The target was a DUF5659 domain-containing protein from Clostridium, possibly represented here by only one of its domains. The binder was a nanobody of 125 residues.

Target sequence: MERSNEIFENFSKKLYGFLVMKGIRYDRKYKHNQTGKWCWVYTMTDELSAALKEWQSNNPSVDKKNQL

Starting nanobody sequence: QVQLVESGGGSVQAGGSLRLSCVASGDTSDIATLGWFRQAPGKEREGVAALFRFEGTTYYADSVKGRFTVSLDNAKNTVYLQMNSLKPEDTALYYCAATVYRTRRPLDPSNYLYWGQGTQVTVSA

In silico complex, binder last:
Amino acid sequence: MERSNEIFENFSKKLYGFLVMKGIRYDRKYKHNQTGKWCWVYTMTDELSAALKEWQSNNPSVDKKNQL
Amino acid sequence: QVQLVESGGGSVQAGGSLRLSCVASGDTSDIATLGWFRQAPGKEREGVAALFRFEGTTYYADSVKGRFTVSLDNAKNTVYLQMNSLKPEDTALYYCAATVYRTRRPLDPSNYLYWGQGTQVTVSA
């Protein structure tokens, strides 16, 4: 599957900060008119994909035991 | 950070209906995309339906268009999948998923950061 040309629009300031720390730059940003939230626009690369997997592993869904 | 819990699965005869629910909790304010995925035994996980939270735009796999409806109740942080006219091929483990970004491929599971544990749907002939 080709992911290198995919554009994604990040609405998370926390994810933006993490990507800055990893040295990954956005292509452009804009303020979403309806919500007032910043949106950072990226192009998917192997480096970015790896960073997103790292982000996911550092912030896993909380494993709550629903069967007590 | 984000917990997703599905419910509403079960067994139903072909032609029947079920409504799945997925409650999101934790740090949900930045969730931008919510989706439903399914995986039958021996098959790859596939996208079923997705919703862009802020504009409300919905997307559906061709195999479910006209039968399934995804919706969101922002006040309850709950996404629903209304499944009508169910067929045996809809039998699968159904997952709720979420992420903090939008892409042009909202039915691709690789674009989702947070996942629920799944709820089983079984449709008998």

The site centred on target residues Glu6 to Leu15, flanked by His32, Thr35 and Lys37 and by a helix bearing Leu52, Trp55 and Gln56. Numbering is sequential along each chain, without an antibody scheme. All structures and effects were computational predictions, and none was confirmed by experiment. Each mutant was made from, and compared with, the baseline: the best nanobody up to that point.

## Mutant 1

Glu55Ser/Arg102Thr/Leu107Phe was expected to decrease binding, and the complex could not be modelled reliably. In CDR2, Glu55 had hydrogen-bonded to target His32. In CDR3, Arg102 had formed a salt bridge with target Glu9, whereas Leu107 had no consistent partner. Losing polar contacts may have mattered, but the mutations could not be judged separately.

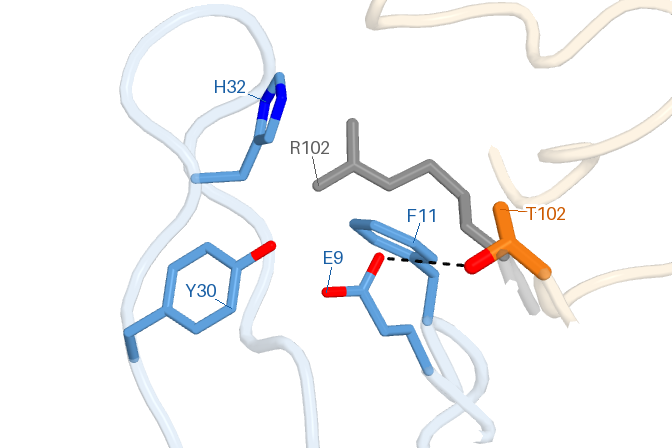
Arg102Thr near target Glu9, Phe11, Tyr30 and His32, with the old side chain gray, the new one orange and target residues blue. Here and below, any dashes link polar atoms that lie close in one sampled model; the discussion ignores those that don't recur across predictions.

## Mutant 2

Ser29Glu/Tyr101Trp/Ser110His improved predicted affinity and became the baseline. In CDR1, Glu29 turned a marginal contact with target Lys37 into a salt bridge. In CDR3, Trp101 retained target Phe8 and Leu52 and exchanged Asn10 for Leu15, a nonpolar setting suited to an indole. Position 110, previously unengaged, met target Leu68, as did binder Pro109, while binder Asp27 lost its salt bridge to target Lys14. No single mutation could be credited.

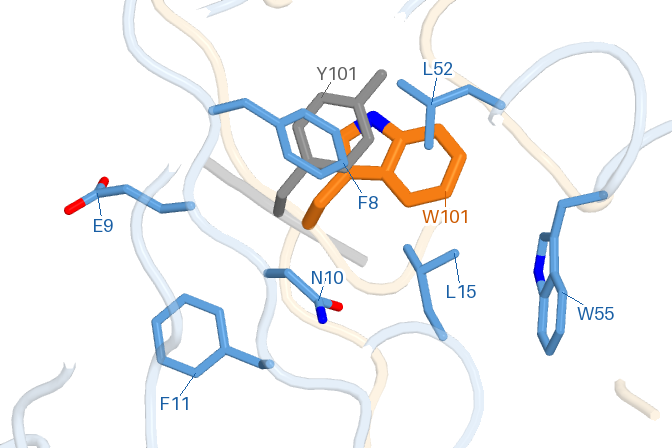
Tyr101Trp among target Phe8, Asn10, Leu15, Leu52 and Trp55.

## Mutant 3

Arg102Asn disfavored binding in the prediction, which gave no dependable arrangement of the two proteins. Arginine had paired with target Glu9 through both backbone and charge while lying against target Phe11. The short, neutral asparagine probably could not replace that combination.

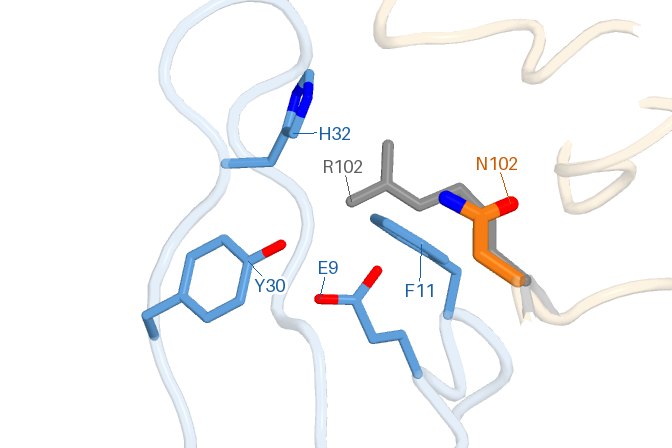
Arg102Asn beside target Glu9, Phe11, Tyr30 and His32.

## Mutant 4

Next to the baseline, Asp30Thr was predicted to bind worse. The CDR1 aspartate had formed a salt bridge with target Lys37, but threonine found no lasting partner, and binder Pro109 lost contact with target Leu68. This suggested that an acidic group was useful here.

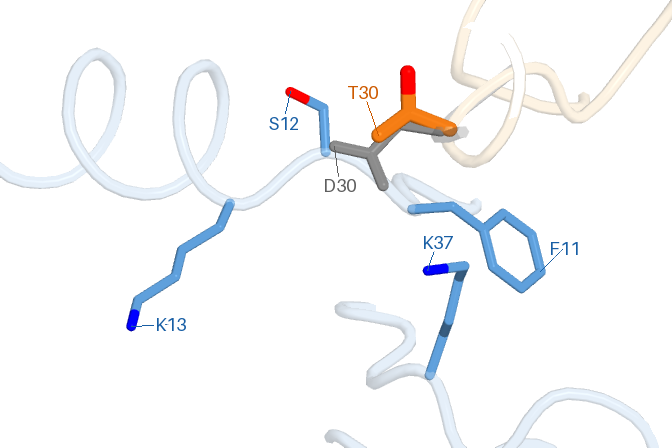
Asp30Thr near target Phe11, Ser12, Lys13 and Lys37.

## Mutant 5

With Val100Thr, binding was expected to increase, and the mutation was carried forward. Both CDR3 residues made a backbone hydrogen bond with target Phe11 and rested against target Ser12, so the contacts did not explain the gain. Threonine may have offered a similar shape with a better polar match to serine.

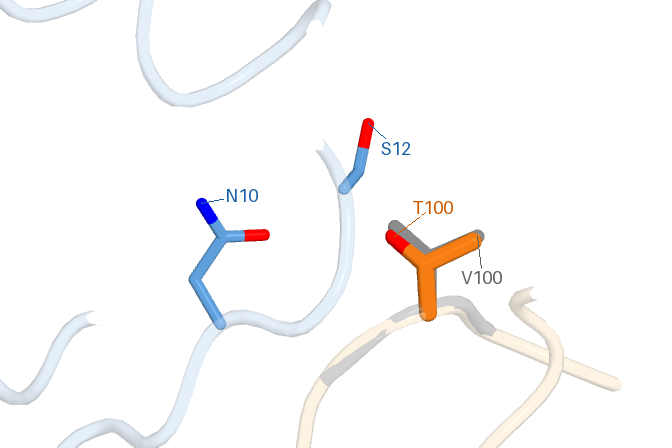
Val100Thr beside target Asn10 and Ser12.

## Mutant 6

Arg102Tyr diminished predicted affinity. Tyrosine preserved the backbone bond to target Glu9 and the packing against Glu9 and Phe11, but lost the salt bridge and a hydrogen bond to target Tyr30. Bulk apparently could not substitute for the charged guanidinium group.

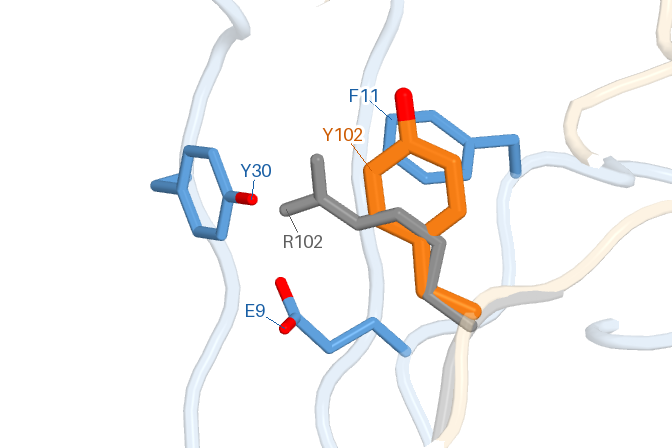
Arg102Tyr with target Glu9, Phe11 and Tyr30.

## Mutant 7

Arg102Asn, now on the baseline containing Thr100, strongly disfavored predicted binding. Asparagine hydrogen-bonded to target Glu9 through backbone and side chain, but lost the salt bridge and the contacts with target Phe11 and Tyr30. Binder Glu55 left target His32 and lay close to the like-charged Glu9, suggesting that arginine had also buffered these acids. New contacts from binder Arg104 and Tyr114 did not compensate.

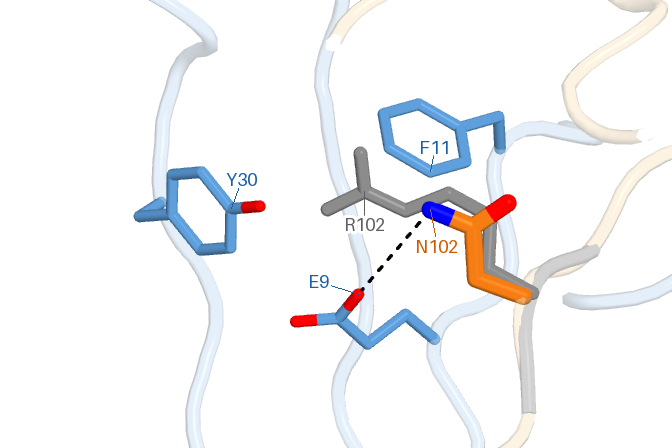
Arg102Asn with target Glu9, Phe11 and Tyr30.

## Mutant 8

Arg102Tyr/Arg104Tyr/Arg105Asn was predicted to bind far worse than the baseline, and its placement was uncertain. In CDR3, Arg102 and Arg105 had formed salt bridges with target Glu9 and Glu6, respectively, while Arg104 only grazed target Asn5 and Ile7. Stripping positive charge from a loop facing this acidic stretch was a likely cause.

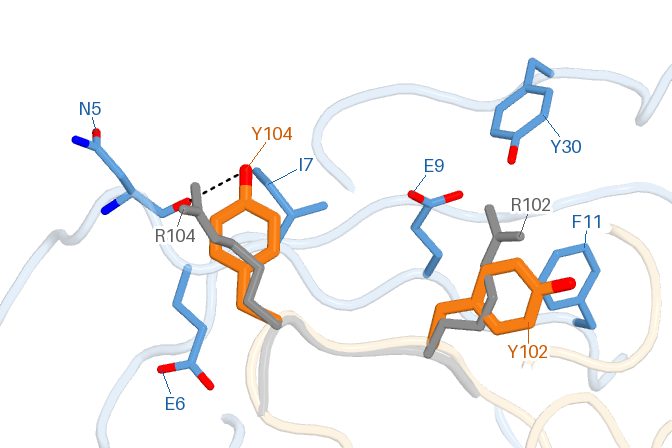
Arg102Tyr and Arg104Tyr along target Asn5, Glu6, Ile7, Glu9 and Phe11.

## Mutant 9

With Thr100Val/Trp101Tyr/Arg105Tyr, binding was expected to decrease. Val100 kept the contacts of threonine, Tyr101 exchanged target Leu15 for Asn10 and Leu52, and Tyr105 lay against target Glu6 without a salt bridge. Binder His110 and Leu113 lost contacts with target Gln56, although the binder's N-terminus gained contacts and its Asp27 rejoined target Lys14. Either reversion, or the lost charge, could have contributed.

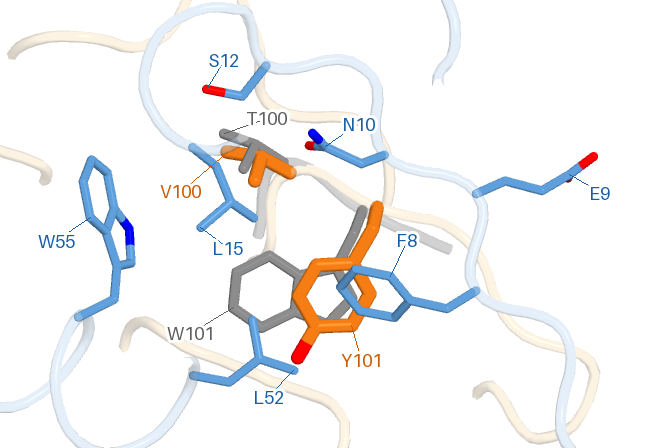
Trp101Tyr and Thr100Val near target Phe8, Asn10, Ser12, Leu15 and Leu52.

## Mutant 10

His110Glu retained the predicted affinity of the baseline, which stayed unchanged. The backbone hydrogen bond to target Gln56 survived, while the contact with target Leu68 disappeared. The imidazole therefore seemed to contribute little in this background.

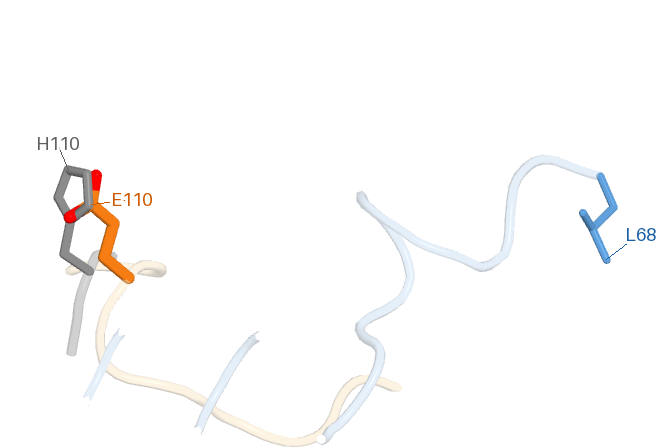
His110Glu beside target Leu68.

## Mutant 11

Glu29Lys/Asp30Ile/Arg105Tyr greatly disfavored predicted binding and yielded no trustworthy model of the complex. Target Lys37 had received a backbone hydrogen bond from Glu29 and a salt bridge from Asp30, while Arg105 had paired with target Glu6. Removing both salt bridges and placing a lysine near Lys37 plausibly spoiled the charge complementarity.

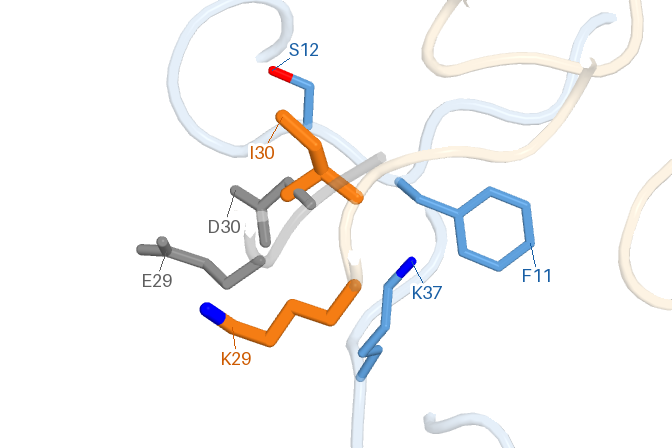
Asp30Ile and Glu29Lys near target Phe11, Ser12 and Lys37.

## Mutant 12

Asp30Glu was predicted to bind about as well as the baseline and was not adopted. The longer side chain gave up the salt bridge with target Lys37, instead lying against target Ser12 and hydrogen-bonding to it and to the backbone of Lys13. That salt bridge thus appeared replaceable when the carboxylate found other partners.

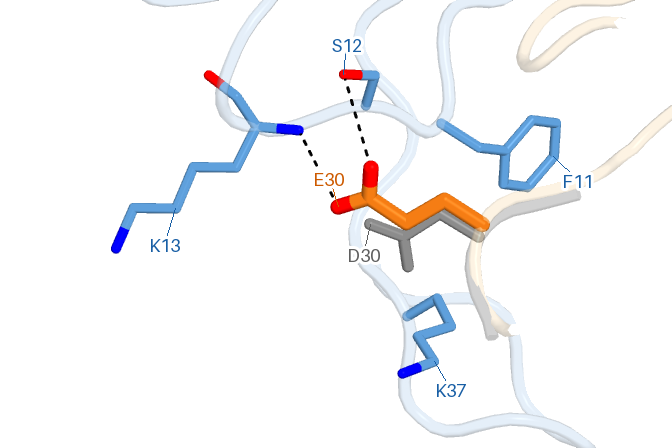
Asp30Glu among target Phe11, Ser12, Lys13 and Lys37.

## Mutant 13

With Asp30Trp, binding was expected to fall sharply, and no binding mode could be assigned with confidence. A bulky indole replaced the acid that had paired with target Lys37. It probably fitted poorly in a polar site that had accommodated either carboxylate.

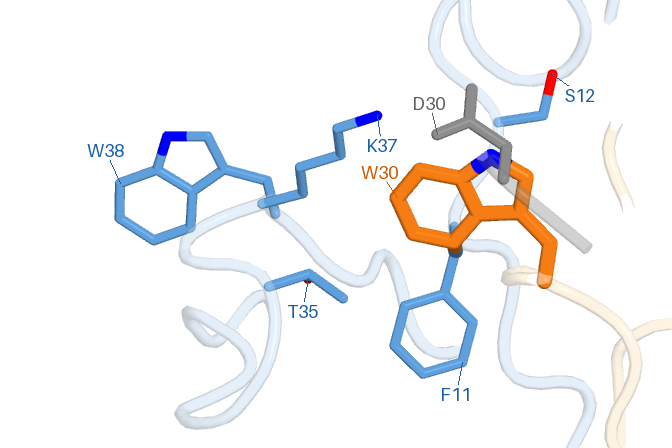
Asp30Trp near target Phe11, Ser12, Thr35, Lys37 and Trp38.

## Mutant 14

Tyr114Glu left predicted affinity essentially unchanged, and the baseline was kept. The CDR3 tyrosine had rested against target Asn59, whereas glutamate hydrogen-bonded to Asn59 and Ser61. This polar target loop seemed to accept either kind of interaction.

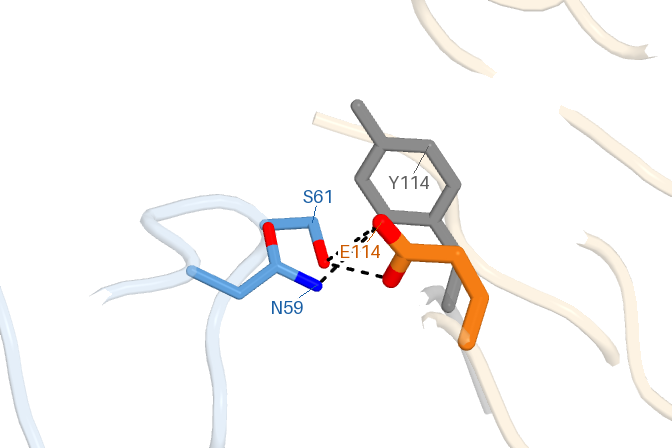
Tyr114Glu beside target Asn59 and Ser61.

## Mutant 15

Arg105Trp disfavored predicted binding. The salt bridge with target Glu6 gave way to a glancing contact from the indole. With this position now changed alone, the result suggested that Glu6 was better served by a positive charge than by aromatic surface.

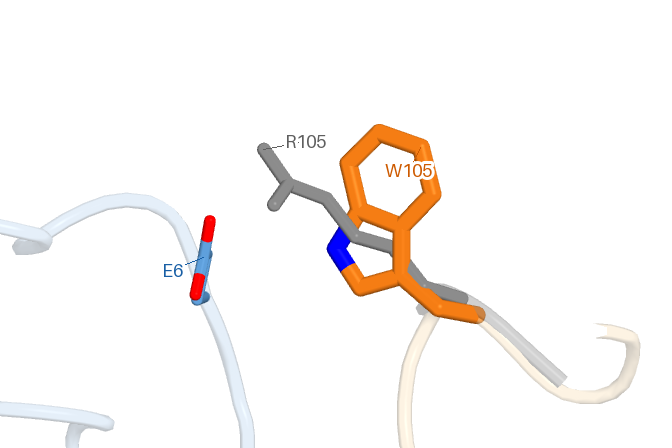
Arg105Trp beside target Glu6.

## Mutant 16

Compared with the baseline, Phe54Tyr was predicted to bind worse. The CDR2 ring stayed against target His32 and Thr35 but lost target Phe11. The added hydroxyl may have displaced the ring from its aromatic partner without supplying a hydrogen bond in return.

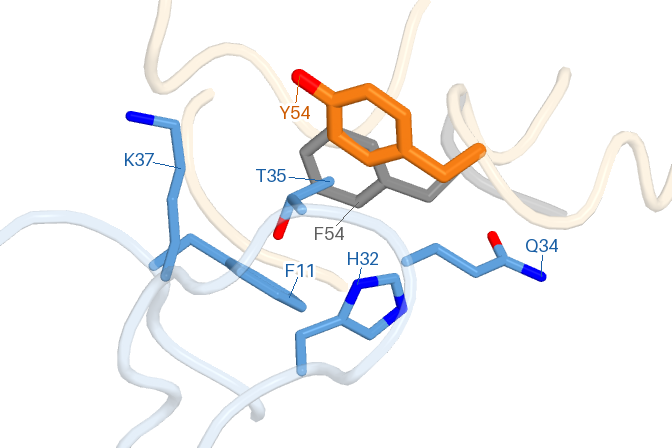
Phe54Tyr among target Phe11, His32, Gln34, Thr35 and Lys37.

## Mutant 17

With Thr100Pro, a large decrease in binding was expected. The model retained the backbone bond with target Phe11 and the contact with Ser12, although binder His110 lost its backbone bond to target Gln56. Local contacts thus offered little explanation. Proline, which is rigid and lacks an amide hydrogen, may have strained CDR3.

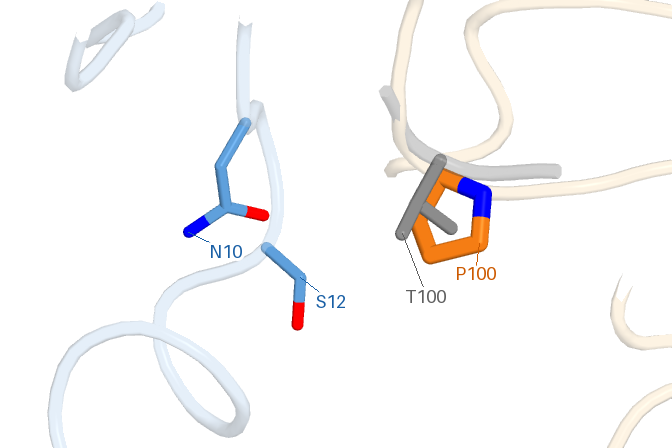
Thr100Pro beside target Asn10 and Ser12.

## Mutant 18

Leu113Phe lowered predicted affinity. Like leucine, the CDR3 phenylalanine touched target Gln56 and Asn59, and it also reached Trp55. The contacts did not account for the decline, although the larger ring may have fitted less comfortably against the helix.

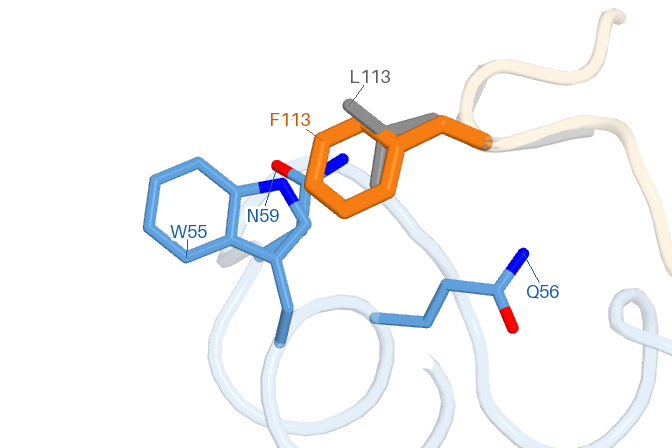
Leu113Phe against target Trp55, Gln56 and Asn59.

## Mutant 19

Asn111Leu strongly favored predicted binding and became the baseline. The CDR3 asparagine had only brushed target Gln56, whereas leucine settled against target Leu68. Burying nonpolar surface between the two leucines probably helped to secure the target's C-terminal tail.

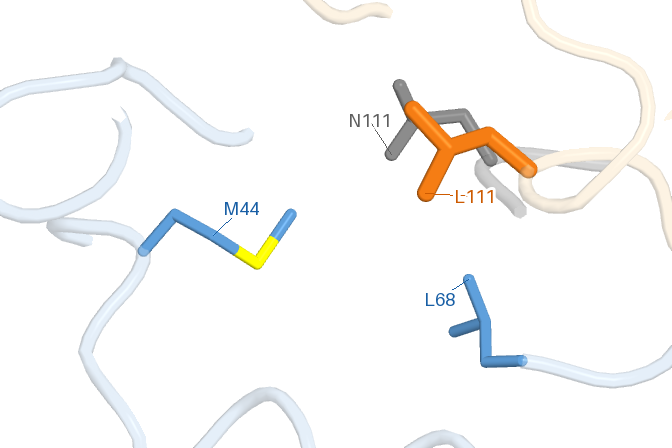
Asn111Leu near target Met44 and Leu68.

## The resulting design

The best design overall, Ser29Glu/Val100Thr/Tyr101Trp/Ser110His/Asn111Leu, was predicted to bind far better than the starting nanobody. Its interface was modelled with confidence and extended into the framework, where binder Arg45 formed a salt bridge with target Asp63 and binder Trp115 lay against target Asp63 and Asn66.

Final nanobody sequence: QVQLVESGGGSVQAGGSLRLSCVASGDTEDIATLGWFRQAPGKEREGVAALFRFEGTTYYADSVKGRFTVSLDNAKNTVYLQMNSLKPEDTALYYCAATTWRTRRPLDPHLYLYWGQGTQVTVSA

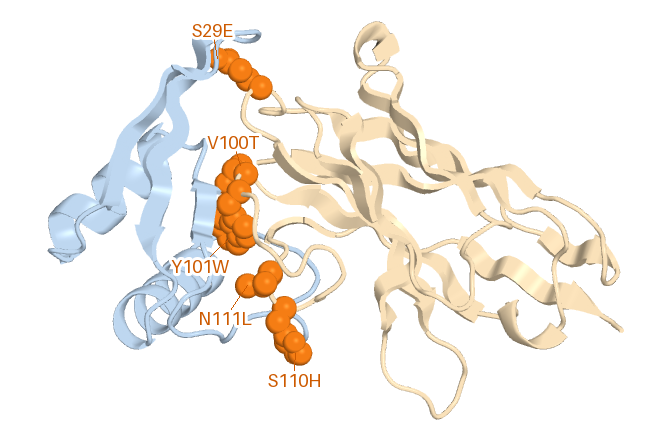
The final complex, with the target pale blue, the binder pale orange and side chains that differ from the start shown as orange spheres.

## What the predictions favored

The predictions favored a CDR3 that paired its backbone with target Glu9 and Phe11, with threonine at binder position 100 and arginines at 102 and 105 facing target Glu9 and Glu6. They also favored an acid at binder position 30, near target Lys37 and Ser12. Among nonpolar side chains, they preferred binder Phe54 against target Phe11, Leu113 beside target Gln56 and, markedly, Leu111 against target Leu68. Binder Trp101 suited target Phe8, Leu15 and Leu52, although neither it nor Glu29 was tested alone. Binder positions 110 and 114 tolerated glutamate.

The changes to avoid, on these predictions, were neutral replacements for binder Arg102, Arg105 or Asp30, proline at position 100, and larger side chains at 54 or 113. Added aromatic bulk did not make up for a lost charge pair, and a contact gained did not always mean stronger predicted binding.